The starting design was a 124-residue nanobody that sat with its CDR3 loop along a strand of the target, a Bacteroidota undecaprenyl-phosphate Ara4FN transferase (possibly just one domain of it).

Target sequence: MMQISVIIPLLNERESLNELHRWIAEVMRKNAFSYEIIFIDDGSTDGSWNEIKRIAAEDNQVKGIRFLKNYGKSQALNIGFKKSKR

Starting nanobody: QVKLEESGGGSVQTGGSLRLTCAASGRTFSIYAMGWFRQAPGKEREFVSGILLGDGSTGYADSVKGRFTISRDNAKNTVDLQMNSLKPEDTAIYYCAARSEIRIGGIYILISYWGQGTQVTVSS

Predicted complex (target, then binder):
């Protein structure tokens, strides 16, 4: 069984998070992948973090990390790689 | 740091009702959501119902909407799942889940805690 970690750095993407999550989950189920989704909130101010928390509450395969301030996409990706499942 | 204790499982006939309770203890101040997942033999664990502790908003899996109701008691750090009109398809081990938001330095991380599970069996 293939195991995949999907790492998603974001900033102010509140309106797109539900649709993105649903699409990733559908793709992973159709391909029978074992997976996790790691959202990395790079300091959003638009309610993105609250939306990530709501998604994670309903999907055990979703994990979240939030920075208190914006560090930029490359640093967010680096931390996500360190937290990923391999 | 967080311990979850489930109660209220058991066996009932189709159409019956059961009420599950989950009590959280330990470092409960960081819990932002509580809820229930279930796992039937040979199937993946699936979301059943949850409640966000901040604003009280609730969510339900499509398969249980209209039959199950989640509620909380802030004074006791408990959530209840009232399960009405039970069907054989609801037979599963039900797990309480708690979601915490913790801060480590300049980073917030979401952590999940799980109970041991309680068996619900619905006979024809």
């Amino acid at each position: 069984m293939m195991q995949i970690s999907v790492i998603i750095p974001l900033l102010n993407e509140r309106e797109s998070l539900n649709e993105l999550h649903r699409w990733i989950a559908e793709v992973m189920r159709k391909n029978a992948f074992s997976y996790e989704i790691i959202f990395i909130d790079d300091g959003s101010t638009d309610g993105s973090w609250n939306e990530i928390k709501r998604i994670a509450a309903e999907d055990n395969q979703v994990k979240g990390i939030r920075f208190l301030k914006n560090y930029g996409k490359s640093q967010a990706l680096n931390i996500g790689f360190k937290k990923s499942k391999r | 740091q967080v311990k979850l204790e489930e109660s209220g499982g058991g066996s009932v006939q189709t159409g019956g009702s059961l009420r599950l309770t989950c009590a959280a203890s330990g470092r409960t101040f960081s819990i932002y959501a509580m809820g229930w997942f279930r796992q039937a033999p040979g199937k993946e664990r699936e979301f059943v119902s949850g409640i966000l502790l901040g604003d009280g908003s609730t969510g339900y899996a499509d398969s249980v909407k209209g039959r199950f109701t989640i509620s909380r008691d802030n004074a006791k750090n408990t959530v209840d799942l009232q399960m009405n009109s039970l069907k054989p398809e609801d037979t599963a081990i039900y797990y309480c889940a708690a979601r915490s938001e913790i801060r480590i330095g300049g980073i917030y991380i979401l952590i999940s805690y799980w109970g041991q599970g309680t068996q619900v069996t619905v006979s024809s």

Residues are numbered sequentially along each chain, not by an antibody scheme. The binder's Gly106, Tyr108 and Leu110 made backbone hydrogen bonds to target Leu68, Arg66 and Gly64, while its Tyr32, Leu52, Arg99 and Glu101 met the neighbouring helix. Framework residues Phe47 and Trp114 rested on target Glu58 and Asn60. All structures and outcomes here came from a prediction model, and nothing was measured in an assay. Each trial changed the baseline, the best design up to that point.

Trial 1 changed tyrosine 32 to glutamine in CDR1 and isoleucine 107 to threonine in CDR3. The tyrosine had lain against target Lys53 and hydrogen-bonded to its backbone, and the isoleucine had touched target Phe67. Predicted binding was greatly reduced, and the model could not place the binder reliably. Both changes removed nonpolar surface, and either may have been responsible.

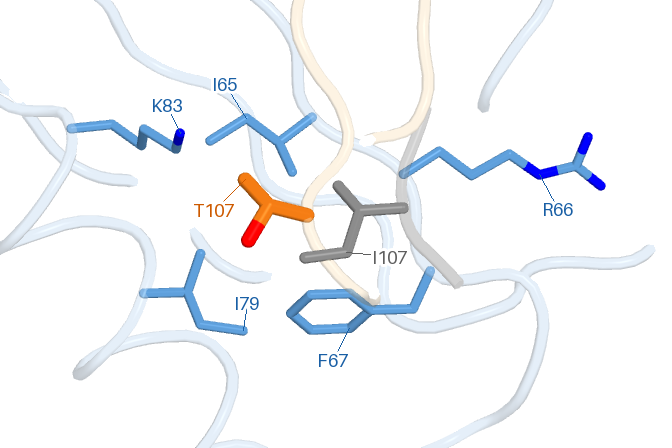
Isoleucine 107 to threonine, overlaid on the baseline pose near target Phe67, with the old side chain gray, the new one orange and target residues blue. Each close-up shows one of several predicted models, with close polar atoms joined by dashes; some don't hold up in repeat predictions, and the text doesn't count them.

Trial 2 changed tyrosine 32 to phenylalanine, serine 100 to valine and tyrosine 108 to glutamate. Tyr32 had held target Lys53, Ser100 in CDR3 had no lasting contact, and Tyr108 had covered target Arg66 and Leu68. The variant ranked far worse and had no dependable pose. Phenylalanine lacks tyrosine's hydrogen-bonding hydroxyl, which offered one possible cause among the three changes.

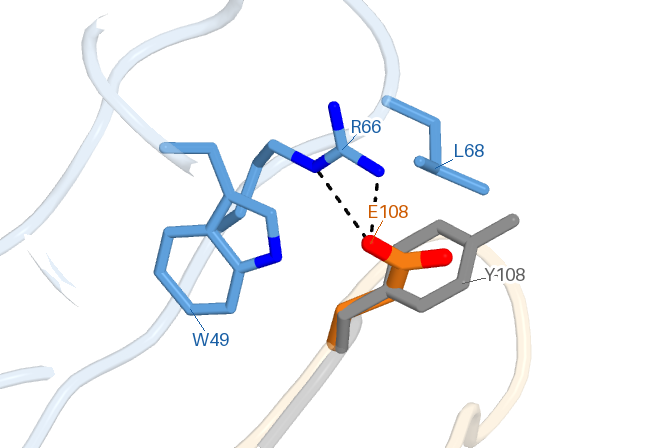
Tyrosine 108 to glutamate, with target Trp49, Arg66 and Leu68.

Trial 3 paired isoleucine 107 to threonine with leucine 110 to asparagine. Ile107 had touched target Phe67, and Leu110 had nestled among target Trp49, Lys53 and Gly64. The pair was predicted to be strongly deleterious, again leaving the binder's position uncertain. A polar amide probably suited the site beside Trp49 poorly, though the threonine could also have contributed.

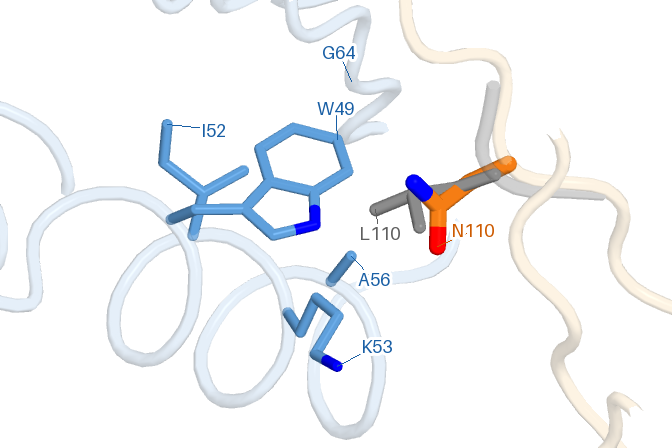
Leucine 110 to asparagine, overlaid on the baseline pose among target Trp49, Lys53 and Gly64.

Trial 4 changed only glycine 106 to glutamate, at a CDR3 position whose backbone bonded to target Leu68. Predicted affinity increased, and this became the baseline. Glu106 kept that bond and added no contact, so the contacts did not explain the gain. Replacing a flexible glycine may have steadied the loop.

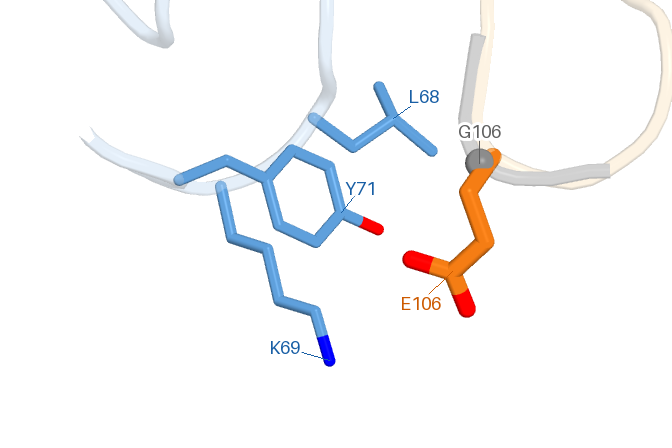
Glycine 106 to glutamate, with target Leu68, Lys69 and Tyr71.

Trial 5 changed alanine 33 to proline in CDR1, where the alanine had grazed target Ala57. By the model, this variant was much less likely to bind. The pose shifted, Pro33 made no stable contact, and the binder's Tyr32 and Leu52 came away from target Lys53 and Arg54. Proline restricts the backbone and lacks an amide hydrogen, so it probably distorted the region that presented those residues.

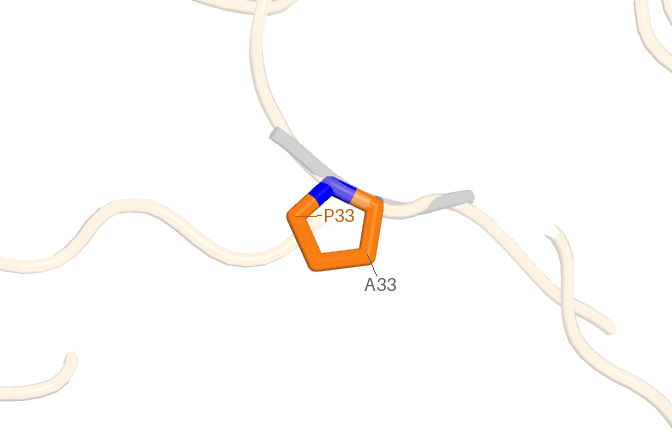
Alanine 33 to proline, with the earlier binder overlaid on the variant's pose and no target residue near enough to draw.

Trial 6 changed arginine 99 to phenylalanine, arginine 103 to tyrosine and isoleucine 107 to tyrosine, all in CDR3. Arg99 had bonded to the backbone of target Ala56, Arg103 had brushed target Leu68, and Ile107 had met target Phe67. The design ranked worse. Phe99 lay on target Ala56 and Ala57, Tyr103 on Leu68, and Tyr107 on Ile65, Phe67 and Ile79. The extra packing perhaps failed to make up for the arginine's lost hydrogen bond.

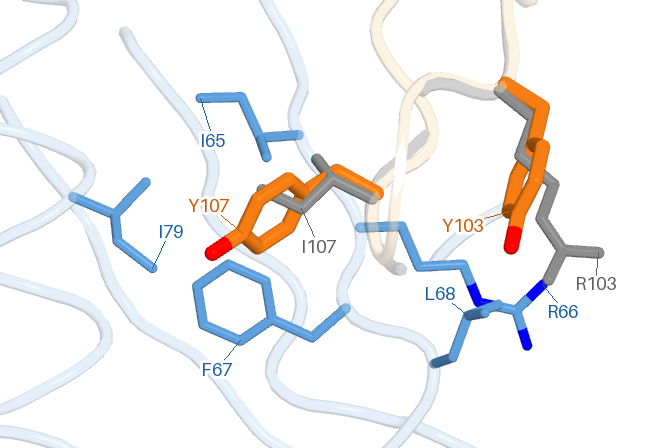
Isoleucine 107 to tyrosine and arginine 103 to tyrosine, with target Ile65, Phe67, Leu68 and Ile79.

Trial 7 changed arginine 103 to asparagine, tyrosine 108 to valine and leucine 110 to phenylalanine. Arg103 had skimmed target Leu68, while Tyr108 and Leu110 had paired with the target strand and packed beside it. Predicted affinity decreased sharply. Asn103 lost contact, and Val108 kept its backbone bond and reached target Trp49. Phe110 spread onto target Ile52, Ala56 and Lys63 but lost the backbone bond to Gly64, suggesting that the ring may have pried the strands apart.

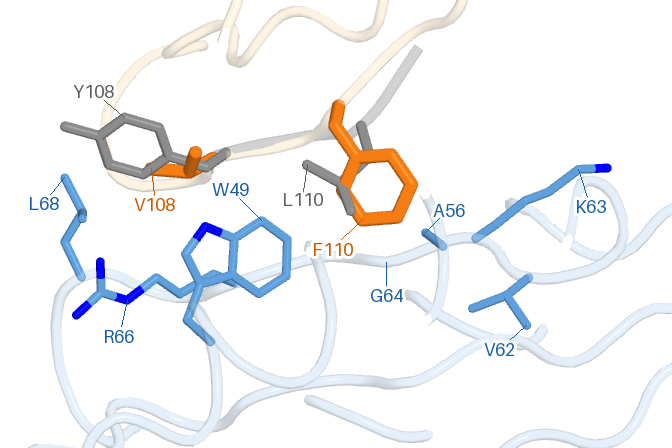
Leucine 110 to phenylalanine and tyrosine 108 to valine, with target Trp49, Ala56, Gly64 and Arg66.

Trial 8 changed alanine 33 to serine, revisiting the light contact with target Ala57. This was predicted to be neutral, and the baseline stood. Ser33 touched Ala57 just as lightly, and the binder's Glu101 gained packing on target Trp49. The position apparently tolerated a small side chain that left the backbone unconstrained.

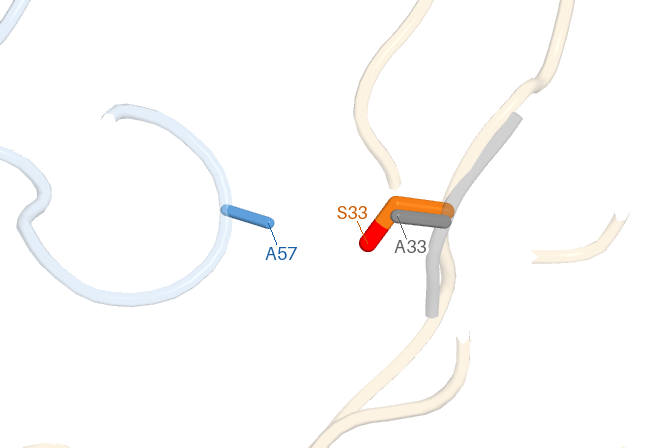
Alanine 33 to serine, beside target Ala57.

Trial 9 changed leucine 52 to arginine in CDR2, where the leucine had leaned on target Arg54. Predicted binding was reduced. The new arginine still lay against that residue, but probably at the cost of bringing positive charges together.

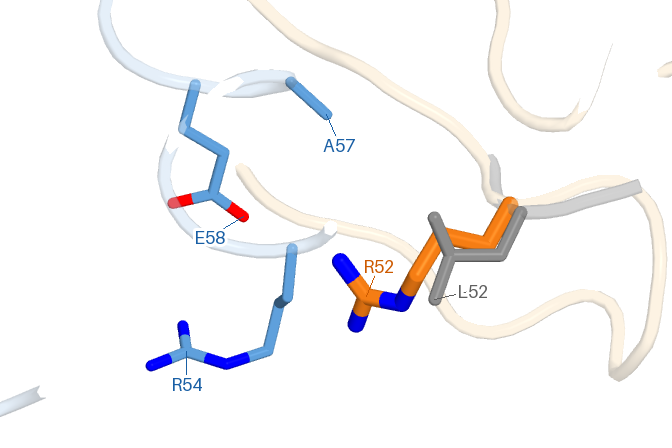
Leucine 52 to arginine, with target Arg54, Ala57 and Glu58.

Trial 10 changed glutamate 106 to tyrosine, isoleucine 107 to phenylalanine and tyrosine 108 to glutamate. This stretch had run along target Arg66, Phe67 and Leu68. Predicted binding was essentially unchanged. The backbone bonds survived, Tyr106 reached target Tyr71, Phe107 added target Ile65 and Ile79, and Glu108 formed a salt bridge with target Arg66. Gains and losses may have cancelled, but glutamate at 108 was tolerable here, which pointed toward the other changes in trial 2.

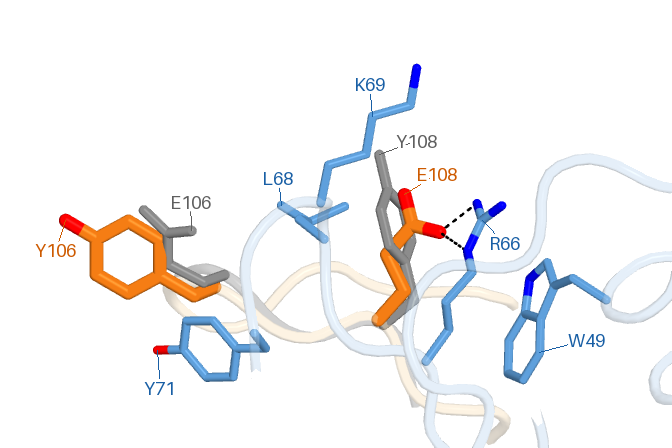
Tyrosine 108 to glutamate and glutamate 106 to tyrosine, with target Arg66, Leu68 and Tyr71.

Trial 11 combined glutamate 106 to tyrosine with tyrosine 108 to serine. Glu106 had bonded to the backbone of target Leu68, and Tyr108 had covered target Arg66 and Leu68. The result ranked about level with the baseline. Ser108 kept only its backbone bond, while Tyr106 lay against target Phe67 and Tyr71. A ring at 108 seemed dispensable, although the new one at 106 may have compensated.

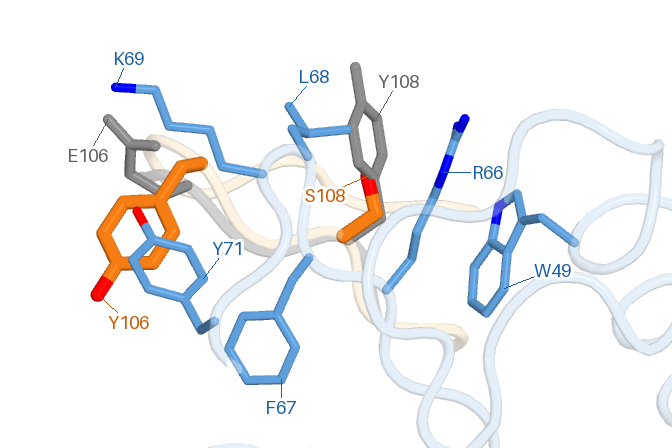
Tyrosine 108 to serine and glutamate 106 to tyrosine, with target Arg66, Phe67, Leu68 and Tyr71.

Trial 12 changed isoleucine 107 to glutamate and tyrosine 108 to leucine. The isoleucine had rested on target Phe67, and the tyrosine on target Arg66 and Leu68. The pair was predicted to be beneficial and was carried forward. Glu107 lay across target Ile65 and Phe67 and formed a salt bridge with Lys83, while Leu108 kept the tyrosine's contacts and added target Trp49. Charge pairing, a better nonpolar fit, or both could have helped.

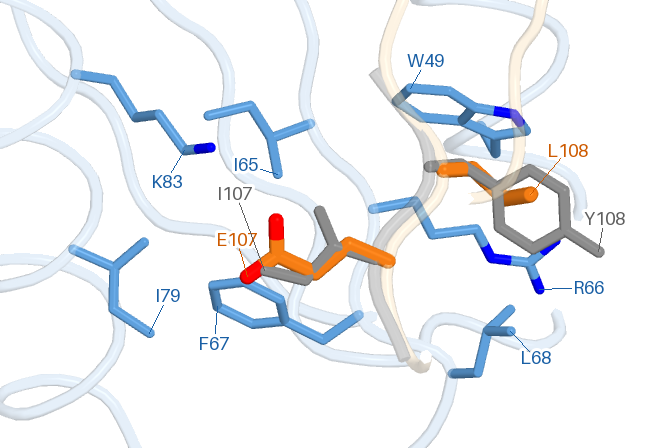
Tyrosine 108 to leucine and isoleucine 107 to glutamate, with target Trp49, Arg66, Phe67 and Lys83.

Trial 13 changed glycine 54 to serine in CDR2, and isoleucine 104 to glutamate and serine 112 to leucine in CDR3. None of the old residues had touched the target consistently. Predicted binding improved, making this the new baseline. Ser54 and Glu104 stayed clear of the target, but Leu112 settled on target Asn60, and the binder's Arg99 gained hydrogen bonds to the backbone of target Asp59 and Val62. Leucine may have seated the base of CDR3 more snugly, though it was not tested alone.

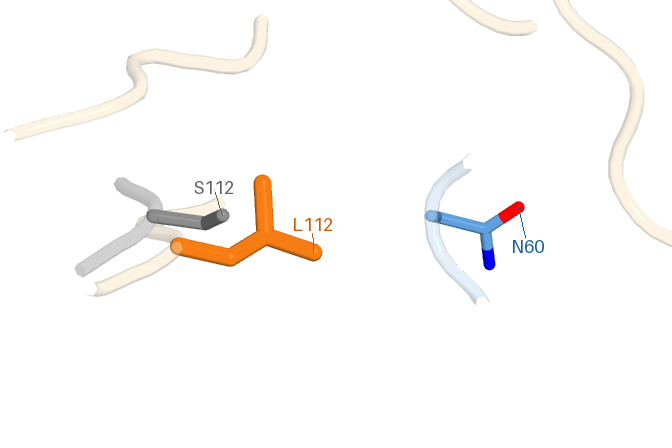
Serine 112 to leucine, beside target Asn60.

Trial 14 changed glycine 59 to glutamine in CDR2, leucine 108 to aspartate and leucine 112 to serine. Gly59 had grazed target Glu58, Leu108 had touched target Trp49, Arg66 and Leu68, and Leu112 had met target Asn60. The model judged the variant less likely to bind. Gln59 pressed on target Glu58, and Asp108 made a salt bridge with target Arg66 but left Leu68. Ser112 lost contact, and Arg99 lost its bond to target Asp59. The missing leucine packing probably outweighed the new polar contacts.

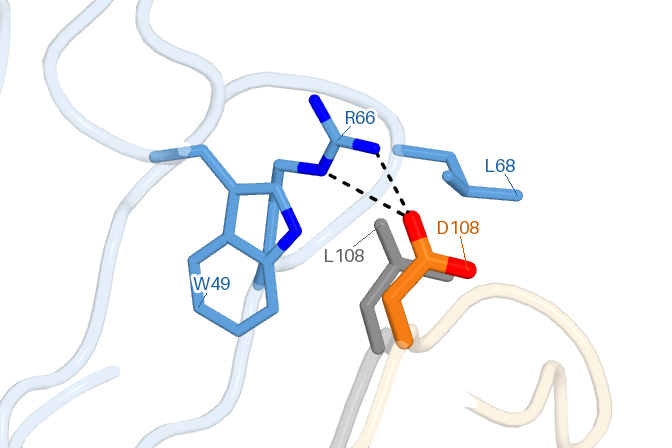
Leucine 108 to aspartate, with target Trp49, Arg66 and Leu68.

Trial 15 changed glutamate 107 to tryptophan. The glutamate had lain on target Ile65 and Phe67, its salt bridge no longer evident in this baseline. Predicted affinity decreased. Trp107 kept those contacts and reached target Lys83, but the binder's framework Phe37 lost its contact with target Glu58. The bulky ring may have nudged the binder, or the negative charge near Lys83 may have been missed.

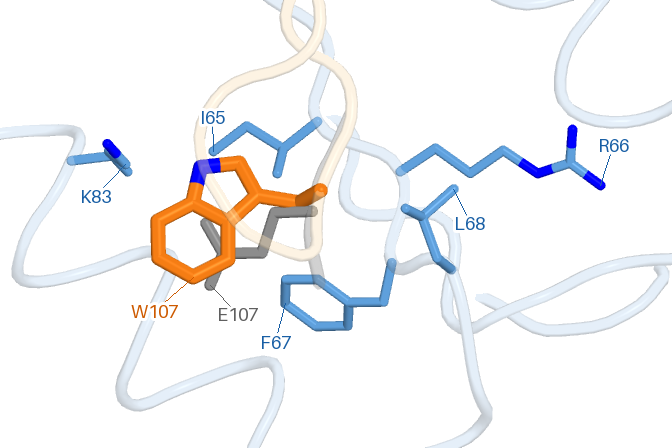
Glutamate 107 to tryptophan, with target Ile65, Phe67 and Lys83.

Trial 16 changed alanine 33 to asparagine, arginine 99 to histidine and glutamate 101 to proline. Ala33 had brushed target Ala57, Arg99 had bonded to the backbone of target Ala56, Asp59 and Val62, and Glu101 had a hydrogen bond to target Trp49 and a salt bridge with Lys53. The variant ranked far worse, with no trustworthy pose. Histidine lacks arginine's reach and proline cannot replace a carboxylate, so the polar anchoring probably gave way.

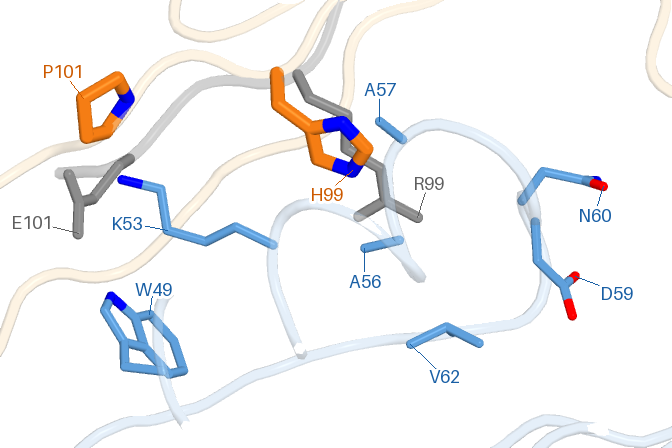
Arginine 99 to histidine and glutamate 101 to proline, overlaid on the baseline pose with target Trp49, Lys53, Ala56, Asp59 and Val62.

Trial 17 changed glycine 105 to tryptophan, leucine 108 to isoleucine and leucine 112 to phenylalanine. Gly105 had skimmed target Leu68, Leu108 had touched target Trp49, Arg66 and Leu68, and Leu112 had met target Asn60. Together they were predicted to be strongly deleterious. Each new residue kept its predecessor's contacts, yet the pose shifted and Arg99 let go of target Asp59. The contacts explained little, though added bulk or branching near the backbone may have strained CDR3.

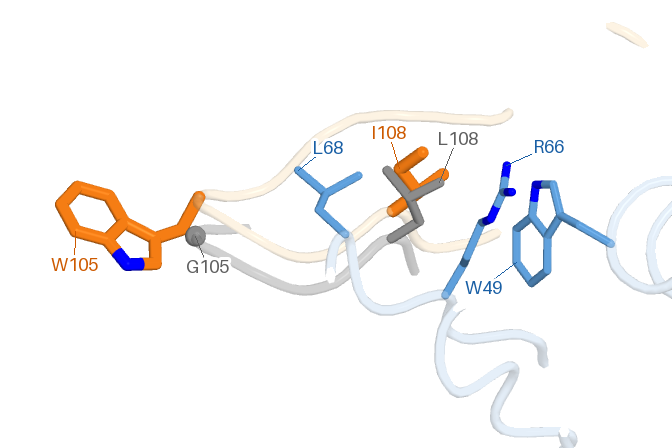
Leucine 108 to isoleucine and glycine 105 to tryptophan, with target Trp49, Arg66 and Leu68.

The best design overall came from trial 13. It carried Ser54, Glu104, Glu106, Glu107, Leu108 and Leu112, ranked far better than the start, and had a confidently predicted interface.

Final nanobody: QVKLEESGGGSVQTGGSLRLTCAASGRTFSIYAMGWFRQAPGKEREFVSGILLSDGSTGYADSVKGRFTISRDNAKNTVDLQMNSLKPEDTAIYYCAARSEIREGEELILILYWGQGTQVTVSS

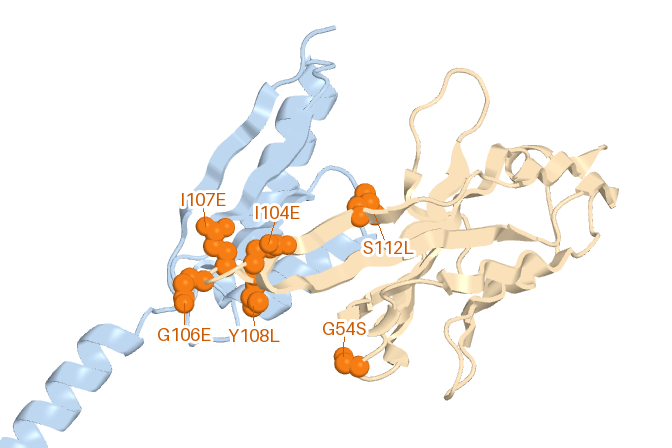
The final complex, with the target pale blue, the binder pale orange and side chains that differ from the start as orange spheres.

Against this target, the predictions favored a CDR3 whose backbone at 106, 108 and 110 paired with target Leu68, Arg66 and Gly64. They favored leucines at 108 and 110 beside target Trp49, and another at 112 against target Asn60. Glutamate was preferred to glycine at 106, and to tryptophan at 107. Along the target helix, the best design kept the binder's Tyr32 and Glu101 on Lys53, its Leu52 on Arg54, and the long hydrogen-bond donor Arg99 at the helix end.

Single changes argued against proline at binder position 33, a positive charge at 52 and tryptophan at 107. With less certainty, since they came in combinations, the predictions also disfavored replacing Tyr32, Arg99, Glu101 or Leu110, and placing threonine at 107 or valine or isoleucine at 108. Extra aromatic packing did not raise predicted affinity in any trial, and the model appeared to prefer side chains that fitted without disturbing the existing hydrogen bonds.